Scientist: What surface does the binder cover on this target, a metalloendopeptidase from Cypriniformes?

Colleague: A patch of strands and loops, together with a mostly looped stretch near the N terminus. The structures are computed, and each effect comes from how a model rates the predicted interface, so nothing here is measured.

Scientist: The target sequence is: MLWLILLFAWLYEAWGTPVDTLKATDIQYDEGYSPKSGPPHLIKTSETQLDFEGDYAVQEGDILLPTDRNAVSELWAKLDGSLSVPYEIDSVIEGRTKDILNAFNMISKKTCVRFRPHTNETDFLHFELGNGCASYVGCKGGEQPLLIGPKCKVGNICHEILHALGFHHEHSRYDRGDHITILKGNIASGKEDNFLKRNGNTFGLEYDLESILHYGNNYFSRNGKPTIQPKDSGVIIGQRTHLSDLDVQRIRKLYHCDKGQNKVQVTC

The starting nanobody, numbered sequentially along its chain, is: QVQLVETGGGLVQPGGSLRLSCTASGFTLSKFRNTWYRQAPGKQRELVAVIYSATGRTNYTDSVRGRFTISRDNTKNMVYLQMNSLKPEDTAVYYCNVGPSASWGQGTQVTVSS

Structure prediction before any mutation:
């Protein structure tokens, strides 16, 4: 007891907490987007802005691509027999803390996923300022950026956290053709690959037009007309207000929320 | 184990320039945000510059903005701090760091005096 206290006090006094005087002033956001190129004629959202800007290696608008092409996405490891994702909020976006915590609550109140302030864990989410919203898919290992831009509301942050938990966009499912029509003529030039189908585990769940992970109807539109049209004309796609029942079910299935505790260590 | 080595410090006249380098062994710098800190005698260690892993975006404390430039060479696994228009108040031991790591190297002394 005494030795640990003295050691901790010694390390604390030797280094102290660095003074952080960073400000967000040189990451100013103006109307539309930050580049000084000519006026945008494209509809840009918090989830598509980074893809249009081209400053980042992203796919499907908001999915950050790893620099190591051989990297494998994993699930977040359980800590002490429970799933708790360590996180840190960069000092320049401390003003967004309430929104981040509200996004955590959207997930944690209906699933077994928990969030804990980072201490000494090797793998953790680091919430950072960006021009738009973005995340890696799954646990990539180490400090894992999640970008929050000025237009990223609570539901958009929740959407990005689901990417970090291992989920892709709903519109990329192989069975999407039974539920939506892709209007290719309205897709902005060079953005067609954002509508490719992807392999993924659907957990036997039906296609979910109400998913928080579903694109809106005008994502990547060149002309303001829909790029995605639901076949059920009474359904609005692209909501960012809540987890749907199927969103909750897929999270619970992936992370085994209804099973007894098993010690499973998955390193990222 | 993370090992960080800072180099490039020295004695320089006001208005001069120095380039600091940080190398790391045992891990890849580009997977983490990289920072430069400095500590003047009798003062707390303060953040100077940061480069973020995902975006490559940089930020600086106000006292060095426009004079200092942080950069990263991923092929050499190195981080740099180019310091121009140096002032006596820039005199400090400079440290690089990786993310929220509590591990520190020896640092490199920068002295600006006429």
């Amino acid at each position: 007891m005494l030795w640990l206290i003295l050691l901790f006090a010694w390390l604390y006094e030797a280094w102290g907490t660095p003074v952080d005087t960073l400000k967000a002033t040189d990451i100013q956001y103006d109307e539309g987007y930050s580049p000084k190129s000519g006026p945008p004629h494209l509809i840009k959202t918090s989830e598509t802005q980074l893809d249009f800007e081209g400053d980042y290696a992203v796919q499907e608008g908001d999915i950050l691509l790893p620099t190591d092409r051989n990297a494998v996405s994993e699930l977040w490891a359980k800590l002490d027999g429970s799933l708790s994702v360590p996180y840190e909020i960069d000092s320049v976006i401390e003003g967004r803390t309430k929104d981040i915590l509200n996004a955590f609550n959207m997930i944690s109140k209906k699933t077994c996923v928990r969030f804990r302030p980072h201490t000494n864990e090797t793998d953790f989410l680091h919430f950072e300022l960006g021009n738009g919203c973005a995340s890696y898919v799954g646990c990539k290992g180490g400090e894992q950026p999640l970008l929050i831009g000025p237009k990223c509301k609570v539901g958009n942050i929740c959407h990005e956290i689901l990417h970090a938990l291992g989920f892709h966009h709903e519109h990329s499912r192989y069975d999407r053709g039974d539920h939506i029509t892709i209007l290719k003529g309205n897709i902005a030039s060079g953005k067609e690959d954002n509508f490719l189908k992807r392999n993924g585990n659907t957990f036997g769940l039906e296609y979910d037009l109400e998913s928080i992970l579903h694109y809106g109807n005008n994502y990547f539109s060149r002309n303001g007309k829909p790029t995605i049209q639901p076949k059920d004309s009474g359904v609005i796609i692209g909501q960012r207000t809540h987890l749907s029942d199927l969103d909750v079910q897929r999270i619970r299935k992936l992370y085994h929320c209804d099973k007894g505790q098993n010690k499973v260590q998955v390193t990222c | 184990q993370v090992q960080l080595v800072e180099t490039g410090g020295g004695l320089v006249q006001p208005g001069g320039s120095l380039r600091l380098s940080c190398t790391a062994s045992g891990f890849t710098l580009s997977k983490f945000r990289n920072t430069w800190y400095r500590q003047a005698p009798g003062k707390q260690r303060e953040l100077v510059a940061v480069i973020y892993s995902a975006t490559g975006r940089t930020n600086y404390t106000d006292s060095v903005r426009g004079r200092f430039t942080i950069s990263r060479d991923n092929t050499k696994n190195m981080v740099y701090l180019q310091m121009n228009s140096l002032k006596p108040e820039d005199t400090a031991v400079y440290y690089c760091n990786v993310g929220p790591s509590a591990s520190w190297g020896q640092g490199t002394q920068v002295t600006v005096s006429s």

Each candidate makes changes to the template, the best binder so far. What about V50I in CDR2 with P100Y in CDR3?

Colleague: The starting template has no reliable placement on the target, so none of its residues can be assigned contacts. By the model, this candidate is less likely to bind. Its placement is uncertain too, so contacts cannot explain why.

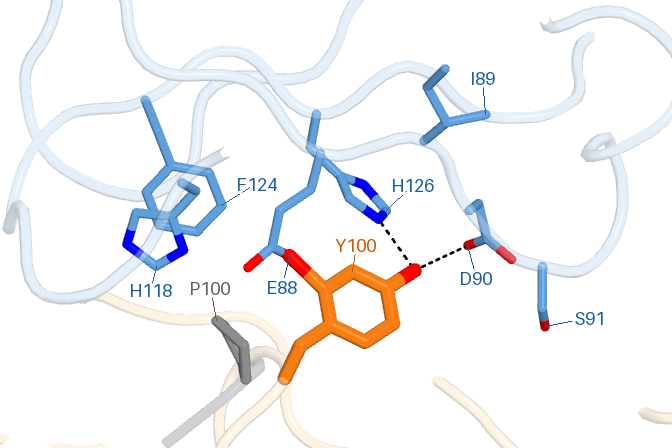
P100Y with target residues including Glu88, His118 and Phe124, showing the old side chain in gray, the new in orange and the target's in blue. Throughout, dashed lines are the polar contacts of just the one model drawn; the text counts only contacts that most of the models share.

Scientist: And F32I in CDR1 with R57K in CDR2?

Colleague: Trading a ring for a branched chain and arginine for lysine makes binding less likely in the prediction. No dependable pose emerges, and the two effects cannot be separated.

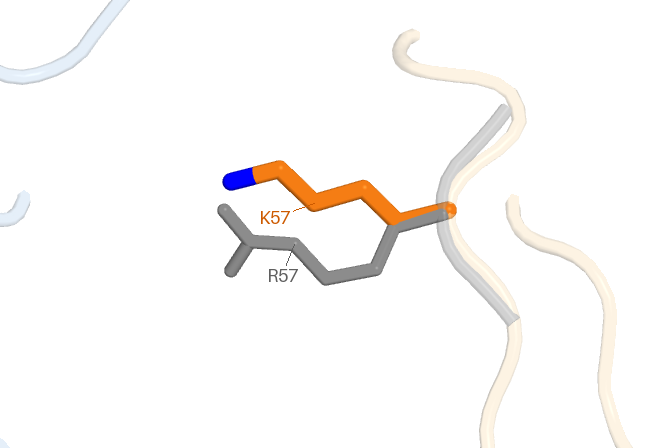
R57K, with the old binder laid onto the new pose and no target residue near enough to draw.

Scientist: What does R57N do?

Colleague: It replaces a long, positive side chain with a short, neutral one. The model finds this candidate less likely to bind, with its position unresolved.

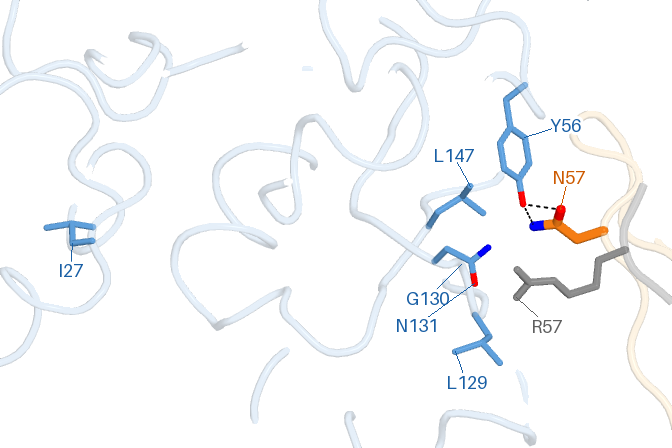
R57N with target residues including Ile27, Leu129 and Gly130.

Scientist: How about V50A?

Colleague: That trims two methyl groups. Predicted binding becomes less likely, as with the larger isoleucine, though that came with a second change. There are no trustworthy contacts to interpret.

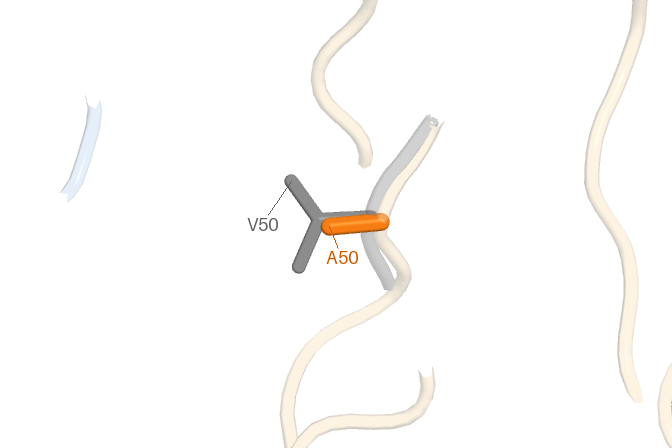
V50A, with the old binder overlaid on the new pose and no target residue within drawing range.

Scientist: Y52F, in CDR2?

Colleague: The ring stays and the hydroxyl goes. This candidate is less likely to bind, by the model. The hydroxyl may matter, but the uncertain pose cannot show how.

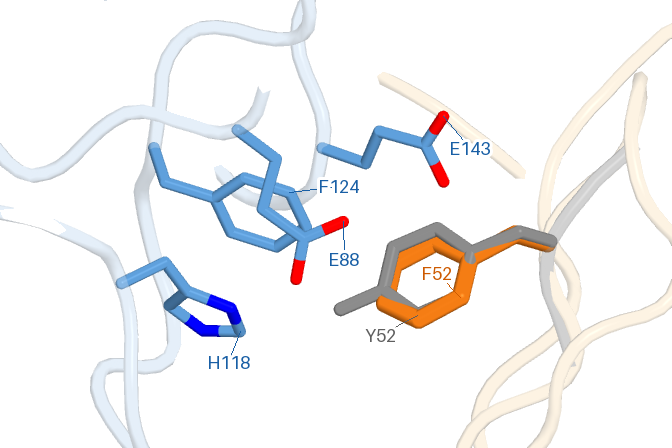
Y52F with the target's Glu88, His118, Phe124 and Glu143, the old binder overlaid on the new pose.

Scientist: Suppose R33K in CDR1 comes with S53I in CDR2.

Colleague: One keeps a positive charge, and the other turns a small polar residue hydrophobic. Together they lower the modelled likelihood of binding and leave the placement unsettled.

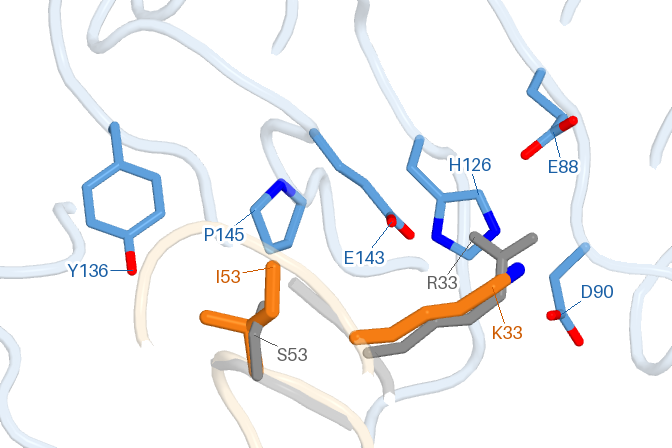
R33K and S53I with target residues including Glu88, Glu143 and Pro145.

Scientist: And R33K with P100L?

Colleague: Here CDR3 also gives up proline's backbone restraint. The pair is predicted to be less likely to bind, with no firm pose to suggest a cause.

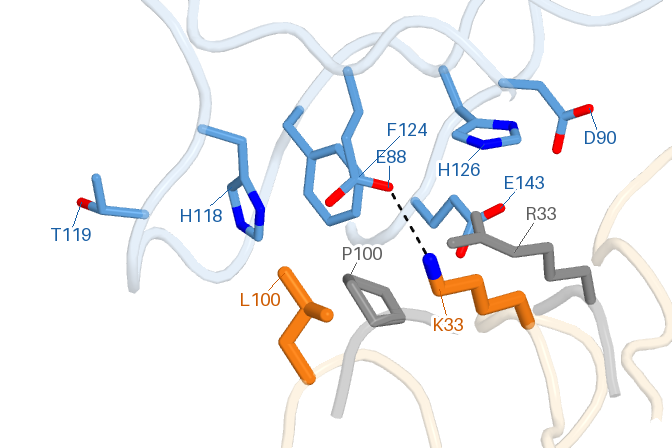
R33K and P100L with target residues including Glu88, Phe124 and Glu143.

Scientist: What about R33M?

Colleague: Methionine keeps much of arginine's length without its charge. Binding is less likely, the model says, and the contacts remain undefined.

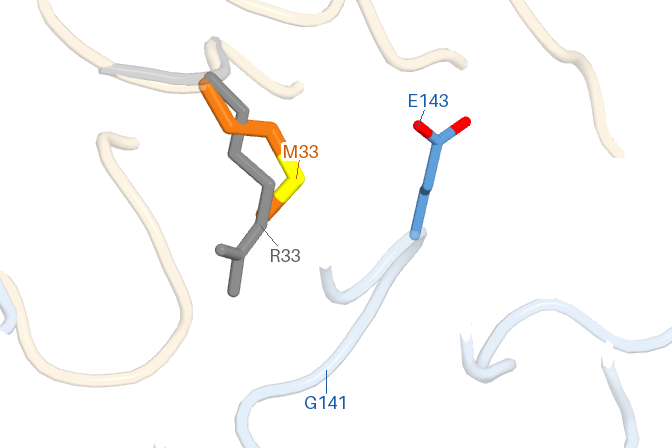
R33M with the target's Gly141 and Glu143, the old binder laid onto the new pose.

Scientist: K31H, in CDR1?

Colleague: A flexible, positive chain becomes a mostly neutral ring. The model rates the candidate less likely to bind and cannot place it reliably.

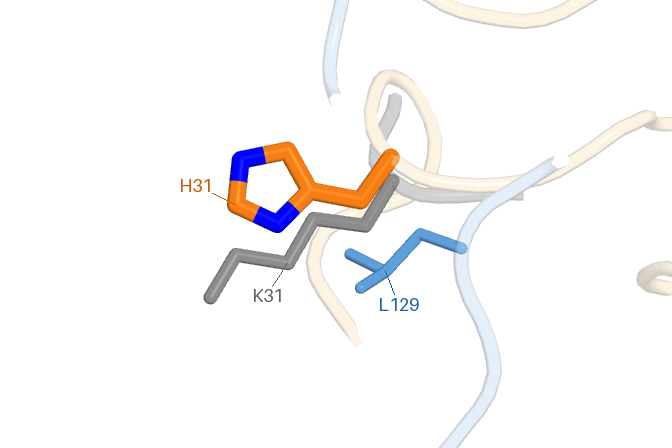
K31H with the target's Leu129, the old binder overlaid on the new pose.

Scientist: What does R33K do alone?

Colleague: It swaps the flat guanidinium group for an amine. That too is less likely to bind in the prediction. Charge alone may not replace arginine, though no settled pose supports this reading.

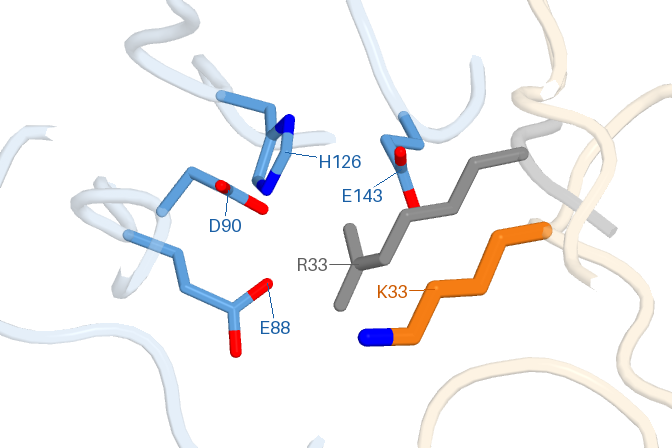
R33K with the target's Glu88, Asp90, His126 and Glu143.

Scientist: How about R33N with T55W in CDR2?

Colleague: One side chain shrinks and loses its charge while the other becomes a large aromatic. The computed chance of binding falls, and with the pose unresolved, neither can be singled out.

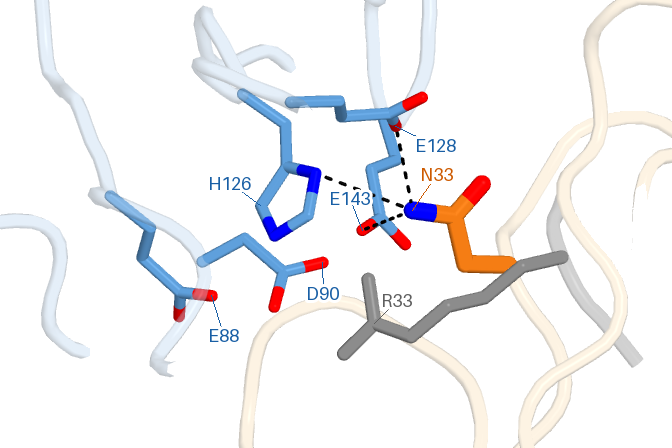
R33N with target residues including Glu88, His126 and Glu143.

Scientist: And T55L?

Colleague: A small polar residue, with no assignable contacts, becomes hydrophobic. By the model, this candidate is far more likely to bind, and it becomes the template. The pose is now well defined, with the binder's Leu55 against the target's Tyr29, Tyr56 and Leu64. Leucine plausibly fills that nonpolar patch better than threonine. Tryptophan may be too bulky, but its pairing with R33N leaves that open.

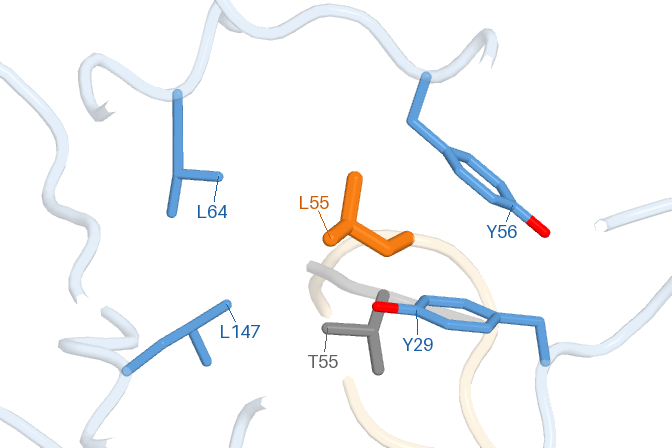
T55L with the target's Tyr29, Tyr56, Leu64 and Leu147.

Scientist: With Leu55 in the template, what does F32Y do?

Colleague: The binder's Phe32 rests against the target's Phe124, Gly142 and Glu143. With tyrosine, the model judges binding more likely, so this change is carried forward too. The ring keeps those neighbors and also meets the target's Thr122, hydrogen bonding to its backbone, while the binder's Leu55 loses touch with the target's Leu64. The gain probably comes from adding a polar anchor without giving up the ring's packing.

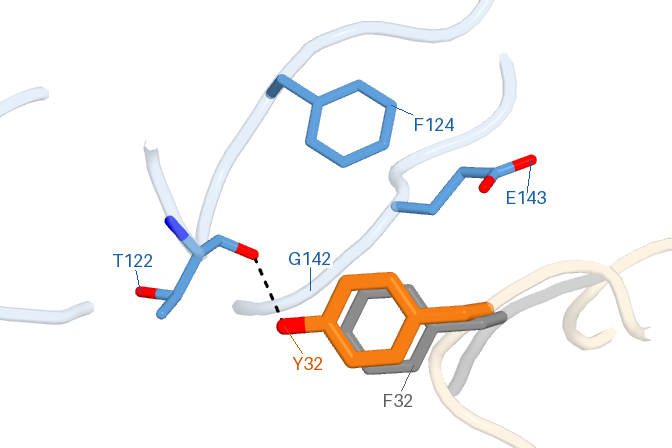
F32Y with the target's Thr122, Phe124, Gly142 and Glu143.

Scientist: What about Y52K with P100E?

Colleague: The binder's Tyr52 hydrogen bonds to the target's Asp90 and lies against it, His126 and Glu128. The binder's Pro100 touches the target's His118 and Phe124. This candidate is far less likely to bind, by the model.

The new Lys52 forms a salt bridge with the target's Asp90, but the ring's packing is gone, and the new Glu100 makes no lasting contact. The pose shifts. The binder's Ser53 meets the target's Glu143, while its framework residues Tyr37, Gln44 and Arg45 lose contacts with the target's Pro18 and Val19. One salt bridge apparently cannot repay these losses, whichever change causes them.

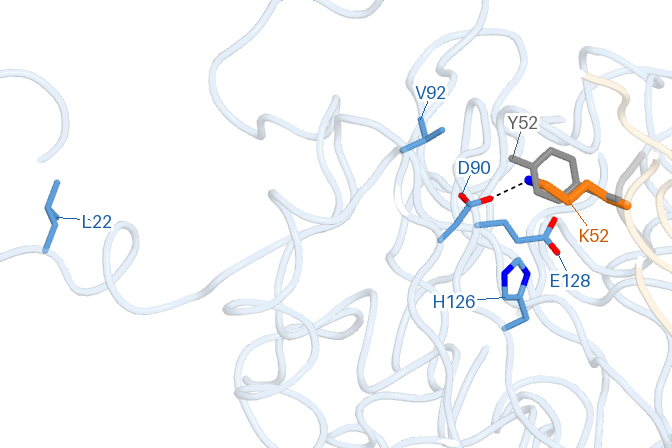
Y52K with target residues including Asp90, His126 and Glu128.

Scientist: And R33N with G99R in CDR3?

Colleague: The binder's Arg33 forms salt bridges with the target's Glu88 and Glu143, a hydrogen bond to His126, and a backbone hydrogen bond to Glu143. The binder's Gly99 only grazes that same Glu143. The prediction makes binding far less likely, and the defined pose disappears. Asparagine is short and uncharged, so it probably cannot bridge the two acids. That fits the setbacks with every replacement at position 33, although Arg99 could also be disruptive.

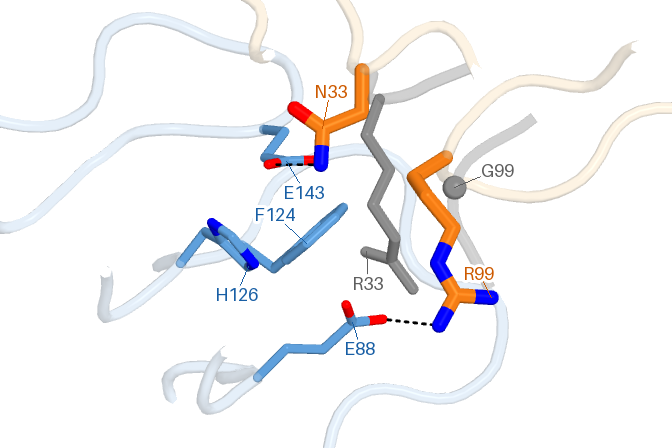
R33N and G99R with the target's Glu88, Phe124, His126 and Glu143.

Scientist: How about N34T in CDR1 with A54Y in CDR2?

Colleague: The binder's Asn34 has no persistent contact, and its Ala54 just brushes the target's Tyr136, Lys140 and Pro145. The pair is more likely to bind, according to the model, and both changes join the template.

The new Thr34 also stays clear of the target, whereas the new Tyr54 hydrogen bonds to the target's Asp55 and nestles against Leu64, Pro145 and Leu147. Elsewhere, the binder's Gln44, Val50 and Leu55 gain contacts with the target's Thr17, Leu22 and Tyr29, respectively. The binder's Ser53, Leu55 and Pro100 lose contacts with the target's Glu143, Tyr56 and His118. Tyrosine may be filling space that alanine leaves empty, but neither change is tested alone, so the credit belongs to the pair.

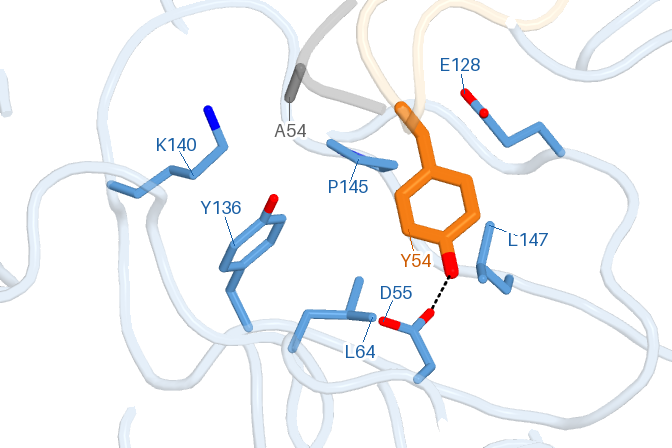
A54Y with target residues including Asp55, Leu64, Pro145 and Leu147.

Scientist: What does G99Y do?

Colleague: The binder's Gly99 now skims the target's His118, Thr119, Asn120 and Phe124. Tyrosine leaves the candidate less likely to bind, by the model, so the template stands. The new ring hydrogen bonds to the target's Glu88 and presses against it and Phe124, but the binder's Pro100 loses its contact with that phenylalanine. A large side chain may crowd this spot or cost the loop flexibility, which would fit G99R too.

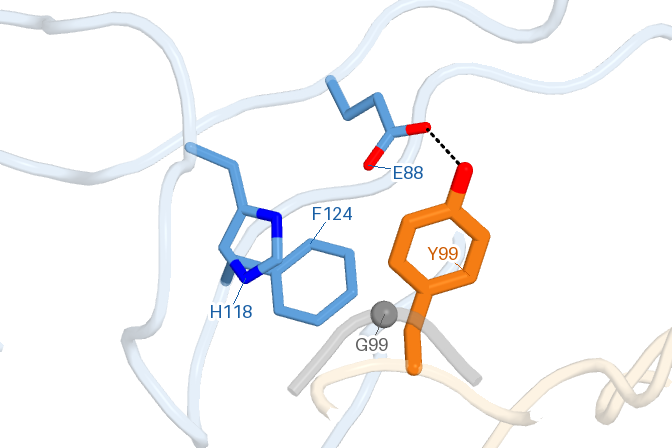
G99Y with the target's Glu88, His118 and Phe124.

Scientist: Which design is best overall?

Colleague: The one carrying F32Y, N34T, A54Y and T55L. It has a confidently predicted interface and, by the model, is far more likely to bind than the start.

Its sequence is: QVQLVETGGGLVQPGGSLRLSCTASGFTLSKYRTTWYRQAPGKQRELVAVIYSYLGRTNYTDSVRGRFTISRDNTKNMVYLQMNSLKPEDTAVYYCNVGPSASWGQGTQVTVSS

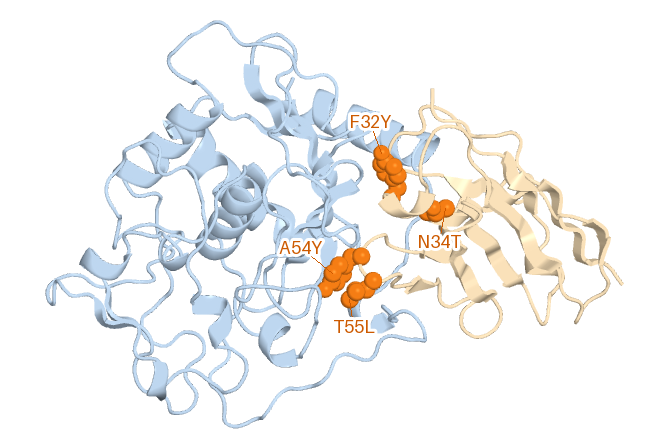
The whole final complex, with the target pale blue, the binder pale orange and the side chains that differ from the start as orange spheres.

Scientist: So what does this target want from a binder?

Colleague: The predictions favor leucine at binder position 55, which ends up against the target's Tyr29 and Tyr33. They favor tyrosines that both pack and hydrogen bond: at 32 toward the target's Thr122, at 52 toward its Asp90, and at 54, alongside the binder's Thr34, toward the target's Asp55. They also favor arginine at 33, between the target's Glu88 and Glu143, and at 57, where it forms a salt bridge with the target's Glu128.

The binder's framework contributes as well, with Tyr37, Gln44, Arg45, Leu47 and Trp104 lining the target's N-terminal stretch, and Asp62 and Arg65 pairing with the target's Lys23 and Asp26. These positions go untested.

The predictions argue against replacing either loop arginine, stripping the hydroxyl from the binder's Tyr52, shrinking its Val50 or putting bulk at 99. Evidence against replacing the binder's Pro100 comes only from paired changes. A new salt bridge or hydrogen bond is not enough to favor a candidate when existing packing is lost.